# Mutating a minibinder against mannose-6-phosphate isomerase

The target was mannose-6-phosphate isomerase from Enterococcus faecium.

Target sequence: MKARADLRRKPRHVKYFPGCSRELLCRCKYFETERICVNKGFSFSVLESSFQVLMCTEGIGGIETPTLTKVLRFNKGDTIFIPAGMGRCHIIGDATLLKIRC

Starting binder: MTMDEKIRRWMHNAQNPAGYVIESMRVVIDEAKGEARVFLRIRRKDSTESLNAIYDAFFSDGLIRLVRLRALGN

Co-folded model of the target and the binder:
Amino acid sequence: MKARADLRRKPRHVKYFPGCSRELLCRCKYFETERICVNKGFSFSVLESSFQVLMCTEGIGGIETPTLTKVLRFNKGDTIFIPAGMGRCHIIGDATLLKIRC
Amino acid sequence: MTMDEKIRRWMHNAQNPAGYVIESMRVVIDEAKGEARVFLRIRRKDSTESLNAIYDAFFSDGLIRLVRLRALGN
């Protein structure tokens, strides 16, 4: 039964990087969810295989993409949908995000 | 397809799998900026409560590049 979680084991496994921290929240056959706390910036790629979604749960930031000339700003409560194949993206700001990919 | 038609299709494809029906949709397009604002009124199929949602779409070269859903409260 895949649904049976080991509730006794809930340590947070946060990885720290220059300008952000990342924590894998859930990974299954179909999707992956990360929490990313951005205090300067981080970069990621959106490949042809899957689109990605960013949900801003705290703070304010912006996203830079290869296809748009302007930084798209976002704040708490915003959700950004990034189509598959977008390529290299860069987040700036001071924000907490949930990043979902399939 | 026009950008209006592409945006409207995108909106239906986003709502229907989530169990929402679109009760109304207004699309305002700024072709010069490559931006559109979409005002939706939606309802879950199993609910009597309707919600207002505002999306922004950012497009170039006839393609939707990013979509932002803003939290309701505006």

Every structure and binding outcome here was computed, and none was measured.

## L69Q

L69, on the binder's fourth strand, shared a backbone hydrogen bond with the target's T79. What L69Q produced, in the prediction, was much weaker binding. No reliable complex emerged. Glutamine can make the same backbone bond, so the leucine side chain probably mattered too, perhaps by shielding that bond from water.

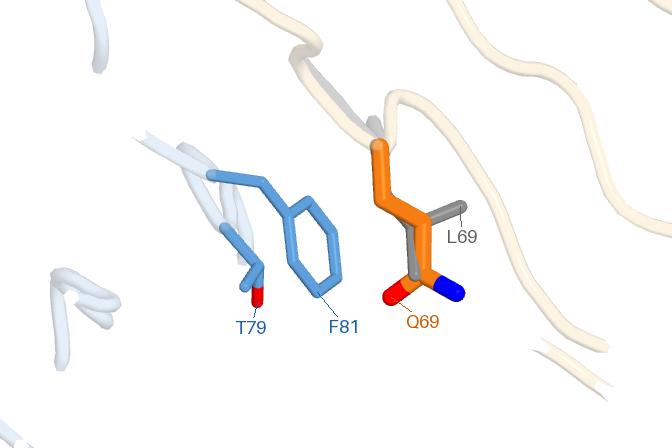
L69Q near the target's T79 and F81, with the old side chain gray, the new one orange and target residues blue. These views use one predicted model apiece and draw its polar contacts as dashes; only those that persist from model to model count as bonds in the text.

## R68Y+L69E

Binder R68, next door to L69, lay against the target's D78 and I80 and hydrogen-bonded to the backbone of its R73. With R68Y+L69E adopted, the binder was predicted to hold far more loosely. Its placement became uncertain. Losing a positive charge and adding a negative one near the target's D78 may have hurt, though neither mutation was isolated.

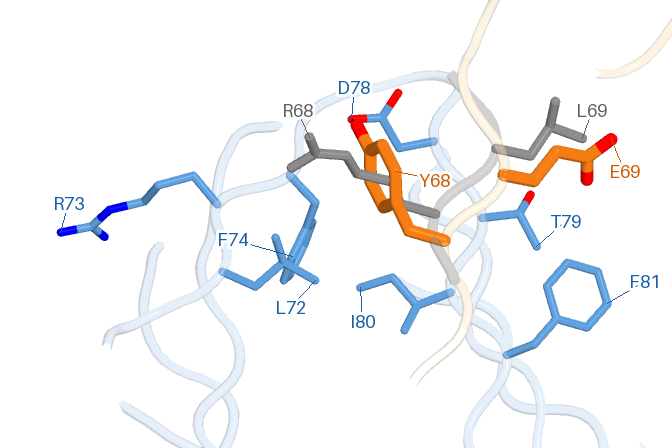
R68Y+L69E with target residues including R73, D78, T79 and I80.

## W10M+E35Y

W10, in the binder's first helix, rested on the target's F81, while E35, on the second strand, formed a salt bridge with the target's K70. Taking on W10M+E35Y brought a large predicted loss of binding. The model found no convincing arrangement. Methionine lacks tryptophan's broad ring and tyrosine lacks glutamate's charge, so either could have been responsible.

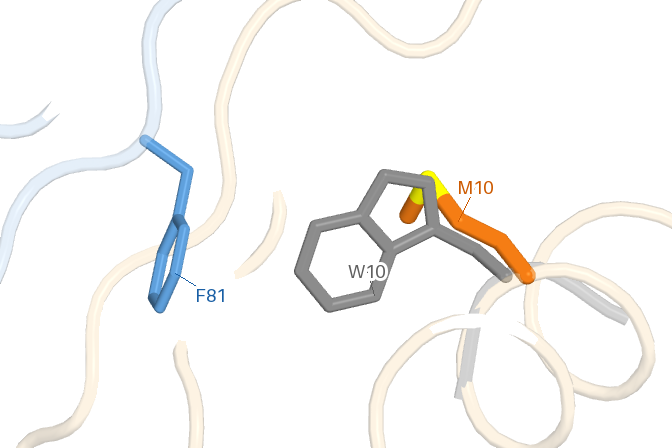
W10M beside the target's F81, with the mutant laid onto the template's pose.

## H12D

H12, also in the binder's first helix, had no consistent contact with the target. The H12D mutation severely compromised predicted affinity. The aspartate made no lasting contact either, so the contacts left this result unexplained.

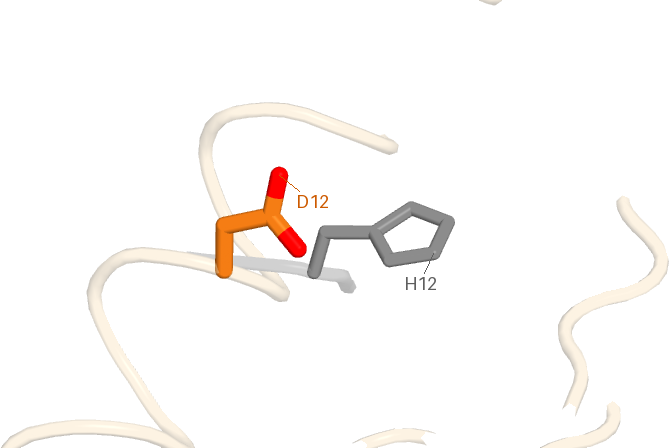
H12D, with no target residue close enough to draw.

## K33Y+V67F

K33 sat in a binder loop without regularly touching the target. Binder V67, on the fourth strand, met the target's F81 through both a backbone hydrogen bond and packing. K33Y+V67F was predicted to strongly disfavor complex formation. The binder could not be reliably placed. A phenyl ring may have crowded the strand pairing, though the loop mutation could have contributed.

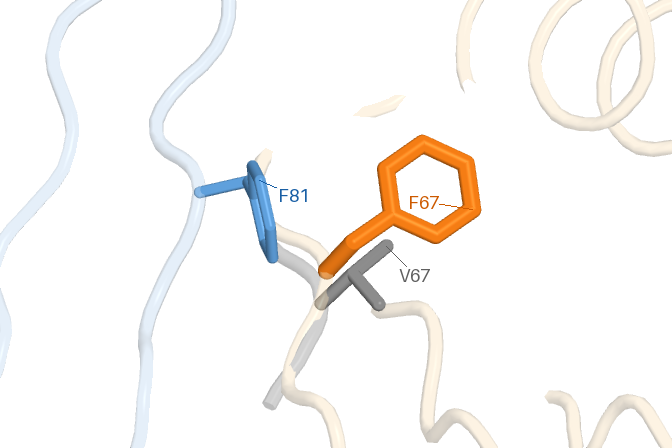
V67F next to the target's F81.

## L69D

This mutant returned to binder L69 and its backbone bond with the target's T79. The computed result of L69D was much weaker binding. No trustworthy complex formed. Aspartate suits strands poorly, and its charge may also have been unwelcome near the target's D78.

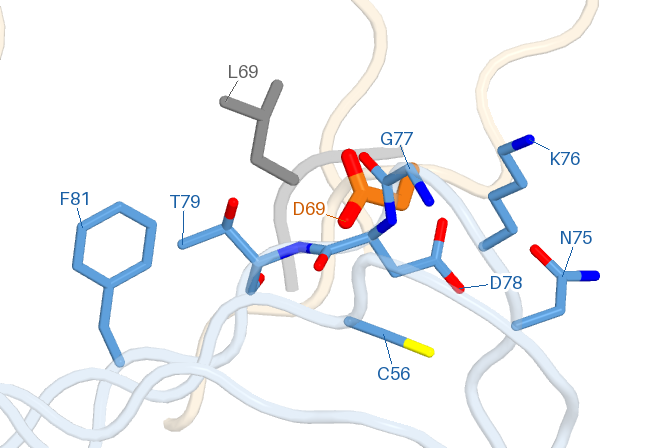
L69D laid onto the template's pose, with target residues including D78, T79 and F81.

## A71H

A71, toward the end of the binder's fourth strand, touched the target's G77. Once A71H was in place, the binder was predicted to bind more tightly, and this mutant became the template. The histidine kept no regular contact with the target, so the gain had no evident explanation in its contacts.

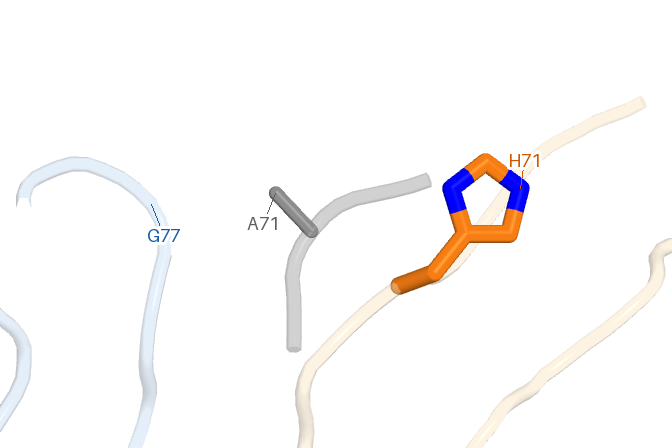
A71H near the target's G77.

## L66Q

Binder L66, on the fourth strand, nestled among the target's T65, L68, L72 and I82. Adding L66Q to the template meant a steep loss of predicted binding. The model no longer settled on a complex. A polar amide probably fitted badly in this largely hydrophobic patch, where it would shed water with little hydrogen bonding in return.

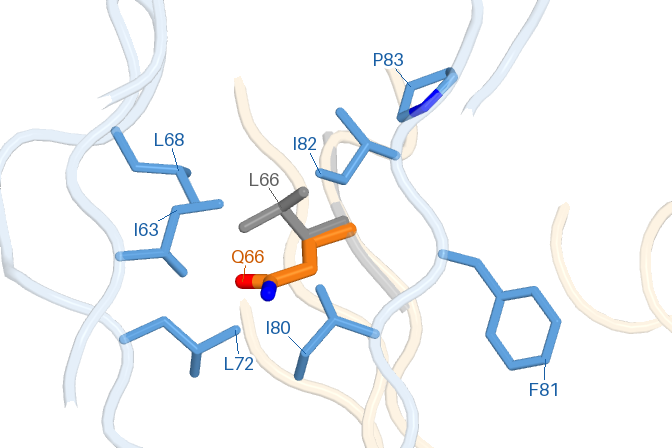
L66Q laid onto the template's pose, among target residues including L68, L72 and I82.

## F58L

F58, on the binder's third strand, covered the target's L68 and L72. The F58L mutation sharply reduced computed affinity. The binder's position became unreliable. Leucine is hydrophobic too, which suggested that the ring's size or flat shape was needed to span the target's leucines.

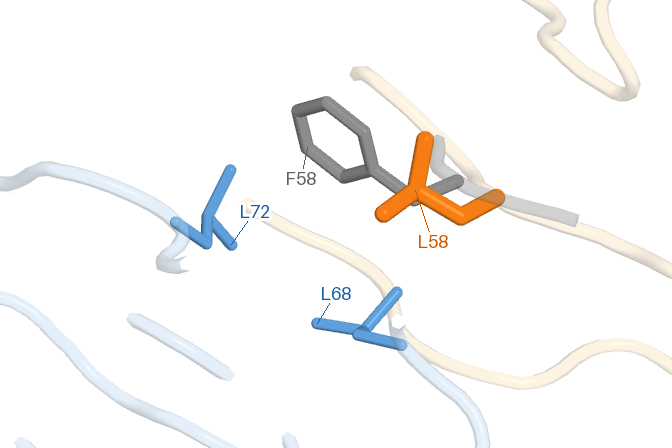
F58L with the target's L68 and L72.

## L69F+R70A

Beside the bond from binder L69 to target T79, binder R70 lay along the target's D78 and formed a salt bridge with it. L69F+R70A heavily disfavored the modelled complex.

F69 kept the backbone bond, but A70 only grazed D78. Farther away, binder S60 lost a hydrogen bond to the backbone of target T67, binder R65 left target L68, and binder L66 left target T65. The missing salt bridge was a plausible cause, although the bulkier ring may also have shifted the strand.

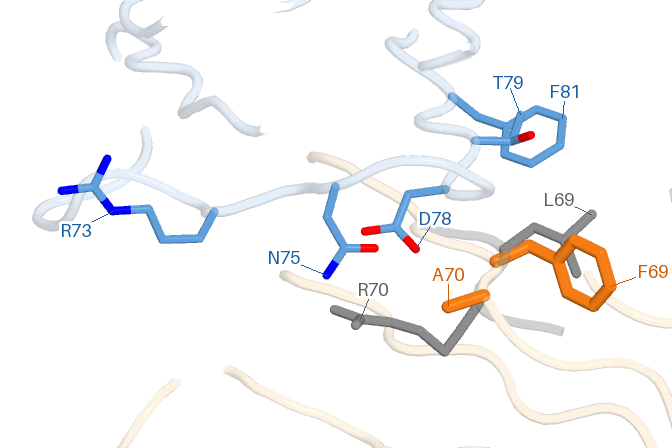
L69F+R70A with target residues including D78, T79 and F81.

## R70Q

Here the binder's R70, partner of the target's D78, changed alone. What R70Q produced was far weaker predicted binding. No dependable complex appeared. Glutamine is polar but shorter and neutral, so arginine's charge and reach probably mattered.

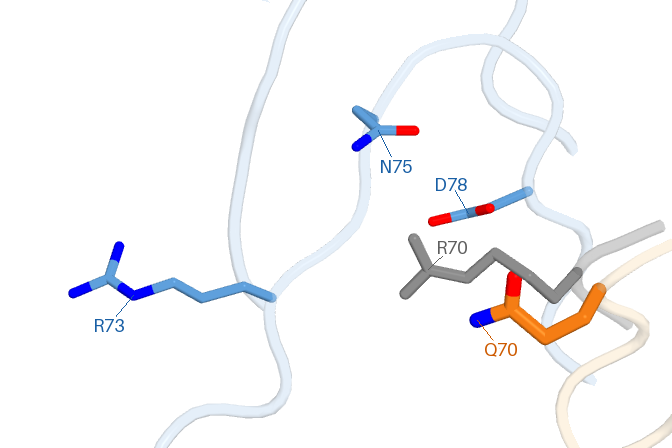
R70Q near the target's R73, N75 and D78.

## R9Q+R68P

R9, in the binder's first helix, had no persistent target contact, whereas binder R68 touched the target's R73, D78 and I80. Carrying R9Q+R68P, the binder was expected to bind much more loosely. Its docking was uncertain. Proline was the likelier culprit because it distorts strands, but the helix mutation could not be excluded.

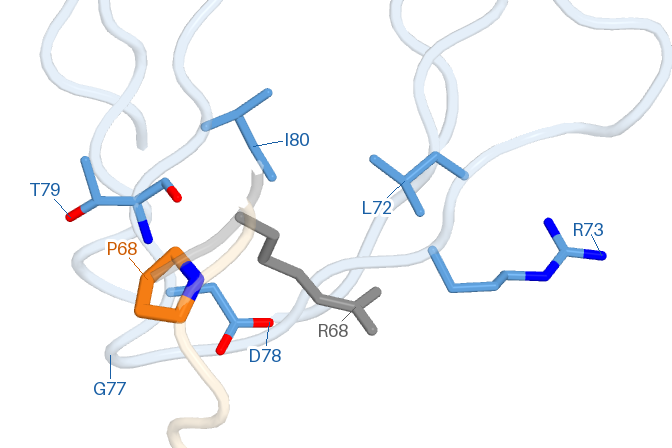
R68P laid onto the template's pose, with target residues including R73, D78 and I80.

## L69P

This mutant put proline at binder L69, whose backbone paired with the target's T79. Taking on L69P led to a major predicted loss of binding. The model offered no credible complex. Proline has no backbone NH to donate and probably disrupted the pairing directly.

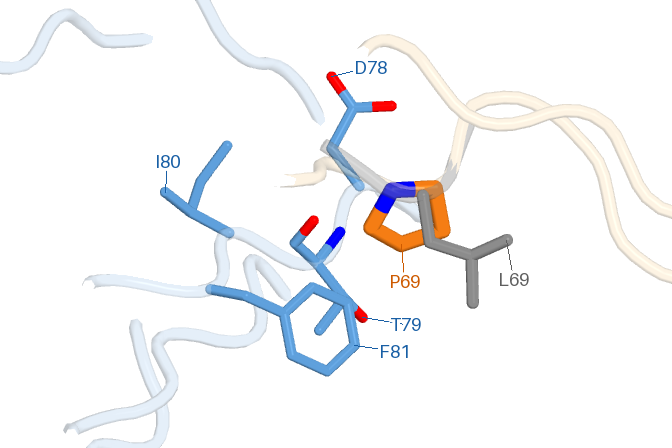
L69P laid onto the template's pose, beside target residues D78 through F81.

## L69N+R70E

Binder L69 and R70 held the target's T79 and D78, respectively. The L69N+R70E pair badly compromised predicted affinity. No well-defined complex remained. Asparagine removed a hydrophobic side chain and glutamate put like charges together, and both plausibly hurt.

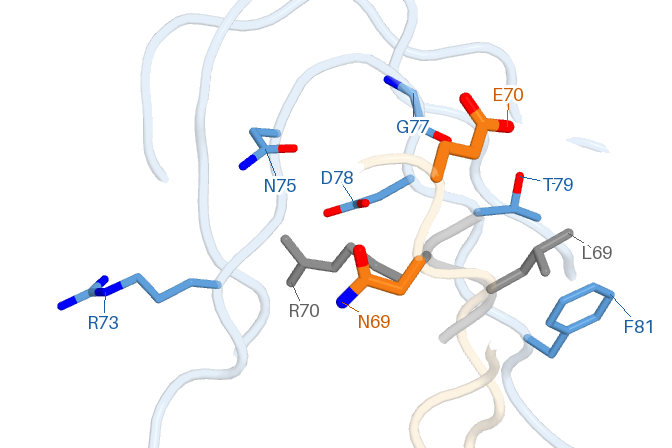
L69N+R70E laid onto the template's pose, with target residues including D78 and T79.

## D61G+R68K

D61 lay in a binder loop with no stable target contact, while binder R68 reached the target's R73, D78 and I80. D61G+R68K was computed to strongly disfavor complex formation. The binder's placement was again doubtful. Lysine preserved the positive charge, so charge alone did not rescue this mutant, though glycine may separately have loosened the loop.

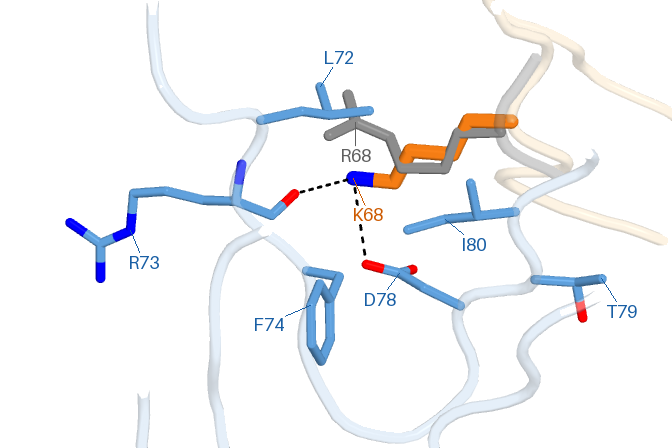
R68K with target residues including R73, D78 and I80.

## L66M+L69I

Binder L66 occupied the patch around the target's L72, and binder L69 paired with target T79. What L66M+L69I yielded was weaker predicted binding, a clear setback but a milder one than the earlier losses.

M66 touched the target's I63, T65, L72 and I80, while I69 kept its backbone bond and leaned against T79. However, binder S60 lost its bond to target T67, and binder V67 lost its packing against target F81. Staying hydrophobic may have preserved the complex while the new shapes disturbed its fit.

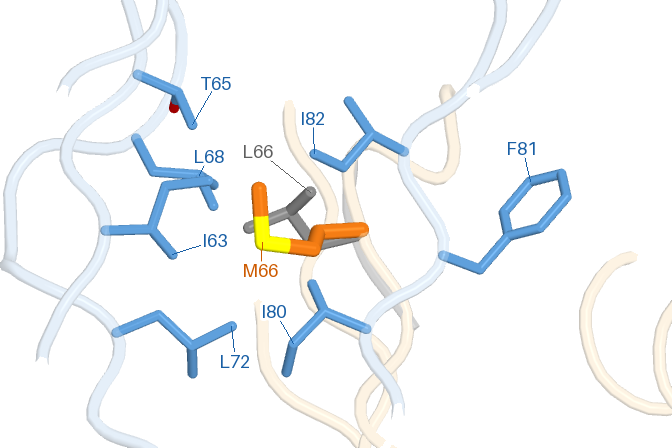
L66M among target residues including I63, T65, L72 and I80.

## F58I+R65Q

Binder F58 covered the target's L68 and L72, and R65, on the binder's fourth strand, rested against the target's T67 and L68. With F58I+R65Q adopted, the modelled binder held far more loosely. It had no reliable position. Given the F58L result, losing the ring was the leading suspect.

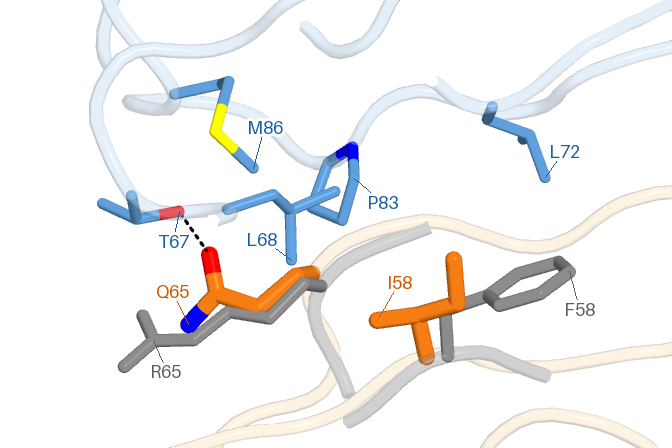
F58I+R65Q with target residues including T67, L68 and L72.

## R65Q+R68I

Binder R65 lay against the target's T67 and L68, and binder R68 contacted its R73, D78 and I80. Taking on R65Q+R68I brought a predicted improvement in binding, and both mutations were carried forward.

Q65 kept arginine's packing and added a hydrogen bond to target T67. I68 gave up the bond to R73 but stayed against D78 and I80. Binder E35 regained a salt bridge with target K70 that the A71H template lacked, and binder L66 shifted toward target I80, away from T65, L68 and I82.

Isoleucine favors strands and plausibly suited the hydrophobic I80, while glutamine offered T67 a polar partner. Neither could be credited alone, but glutamine's presence here pointed further toward F58I as the previous mutant's problem.

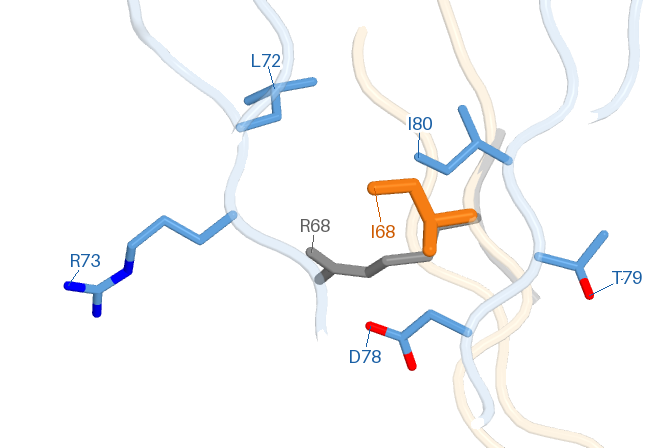
R68I with target residues including R73, D78 and I80.

## The final design

The best design was R65Q+R68I+A71H, with a confidently modelled interface and far better predicted binding than the start.

Final binder: MTMDEKIRRWMHNAQNPAGYVIESMRVVIDEAKGEARVFLRIRRKDSTESLNAIYDAFFSDGLIQLVILRHLGN

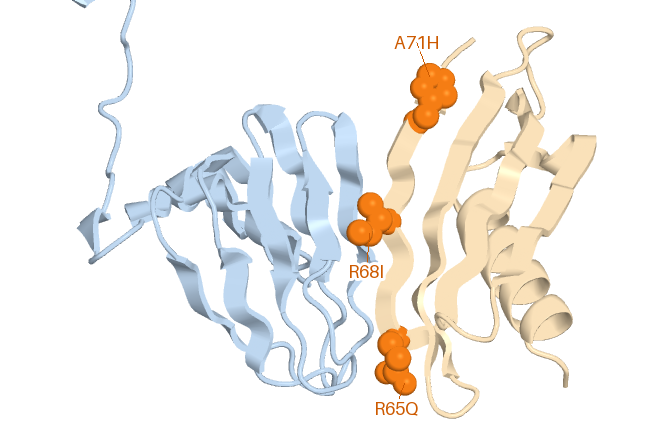
The whole final complex, with the target pale blue, the binder pale orange and the mutated side chains as orange spheres.

## What the target wants

The predictions favored a binder strand paired with the target's own, through backbone bonds from binder V67 to target F81 and binder L69 to target T79. Leucine did best at binder position 69, and every mutant with a polar residue or proline there fared much worse.

They also favored hydrophobic cover for the target's L68, L72, I80 and F81, supplied by the binder's F58, L66, I68, V67 and W10. Position 58 appeared to need its aromatic ring, and position 66 a nonpolar side chain, preferably leucine.

Among polar contacts, the best-supported choice was arginine at binder position 70, which in the final model bridged to target D78 and bonded to the backbone of target R73. Binder Q65 and S60 bonded to target T67, and binder E35 paired with target K70, though none was tested alone.

The predictions argued against proline in the pairing strand, polar groups in the hydrophobic patch, and a neutral or acidic residue at binder position 70. They also cautioned against ignoring binder residues without steady target contacts: histidine was preferred over aspartate at position 12 and over alanine at 71, for reasons the contacts did not reveal.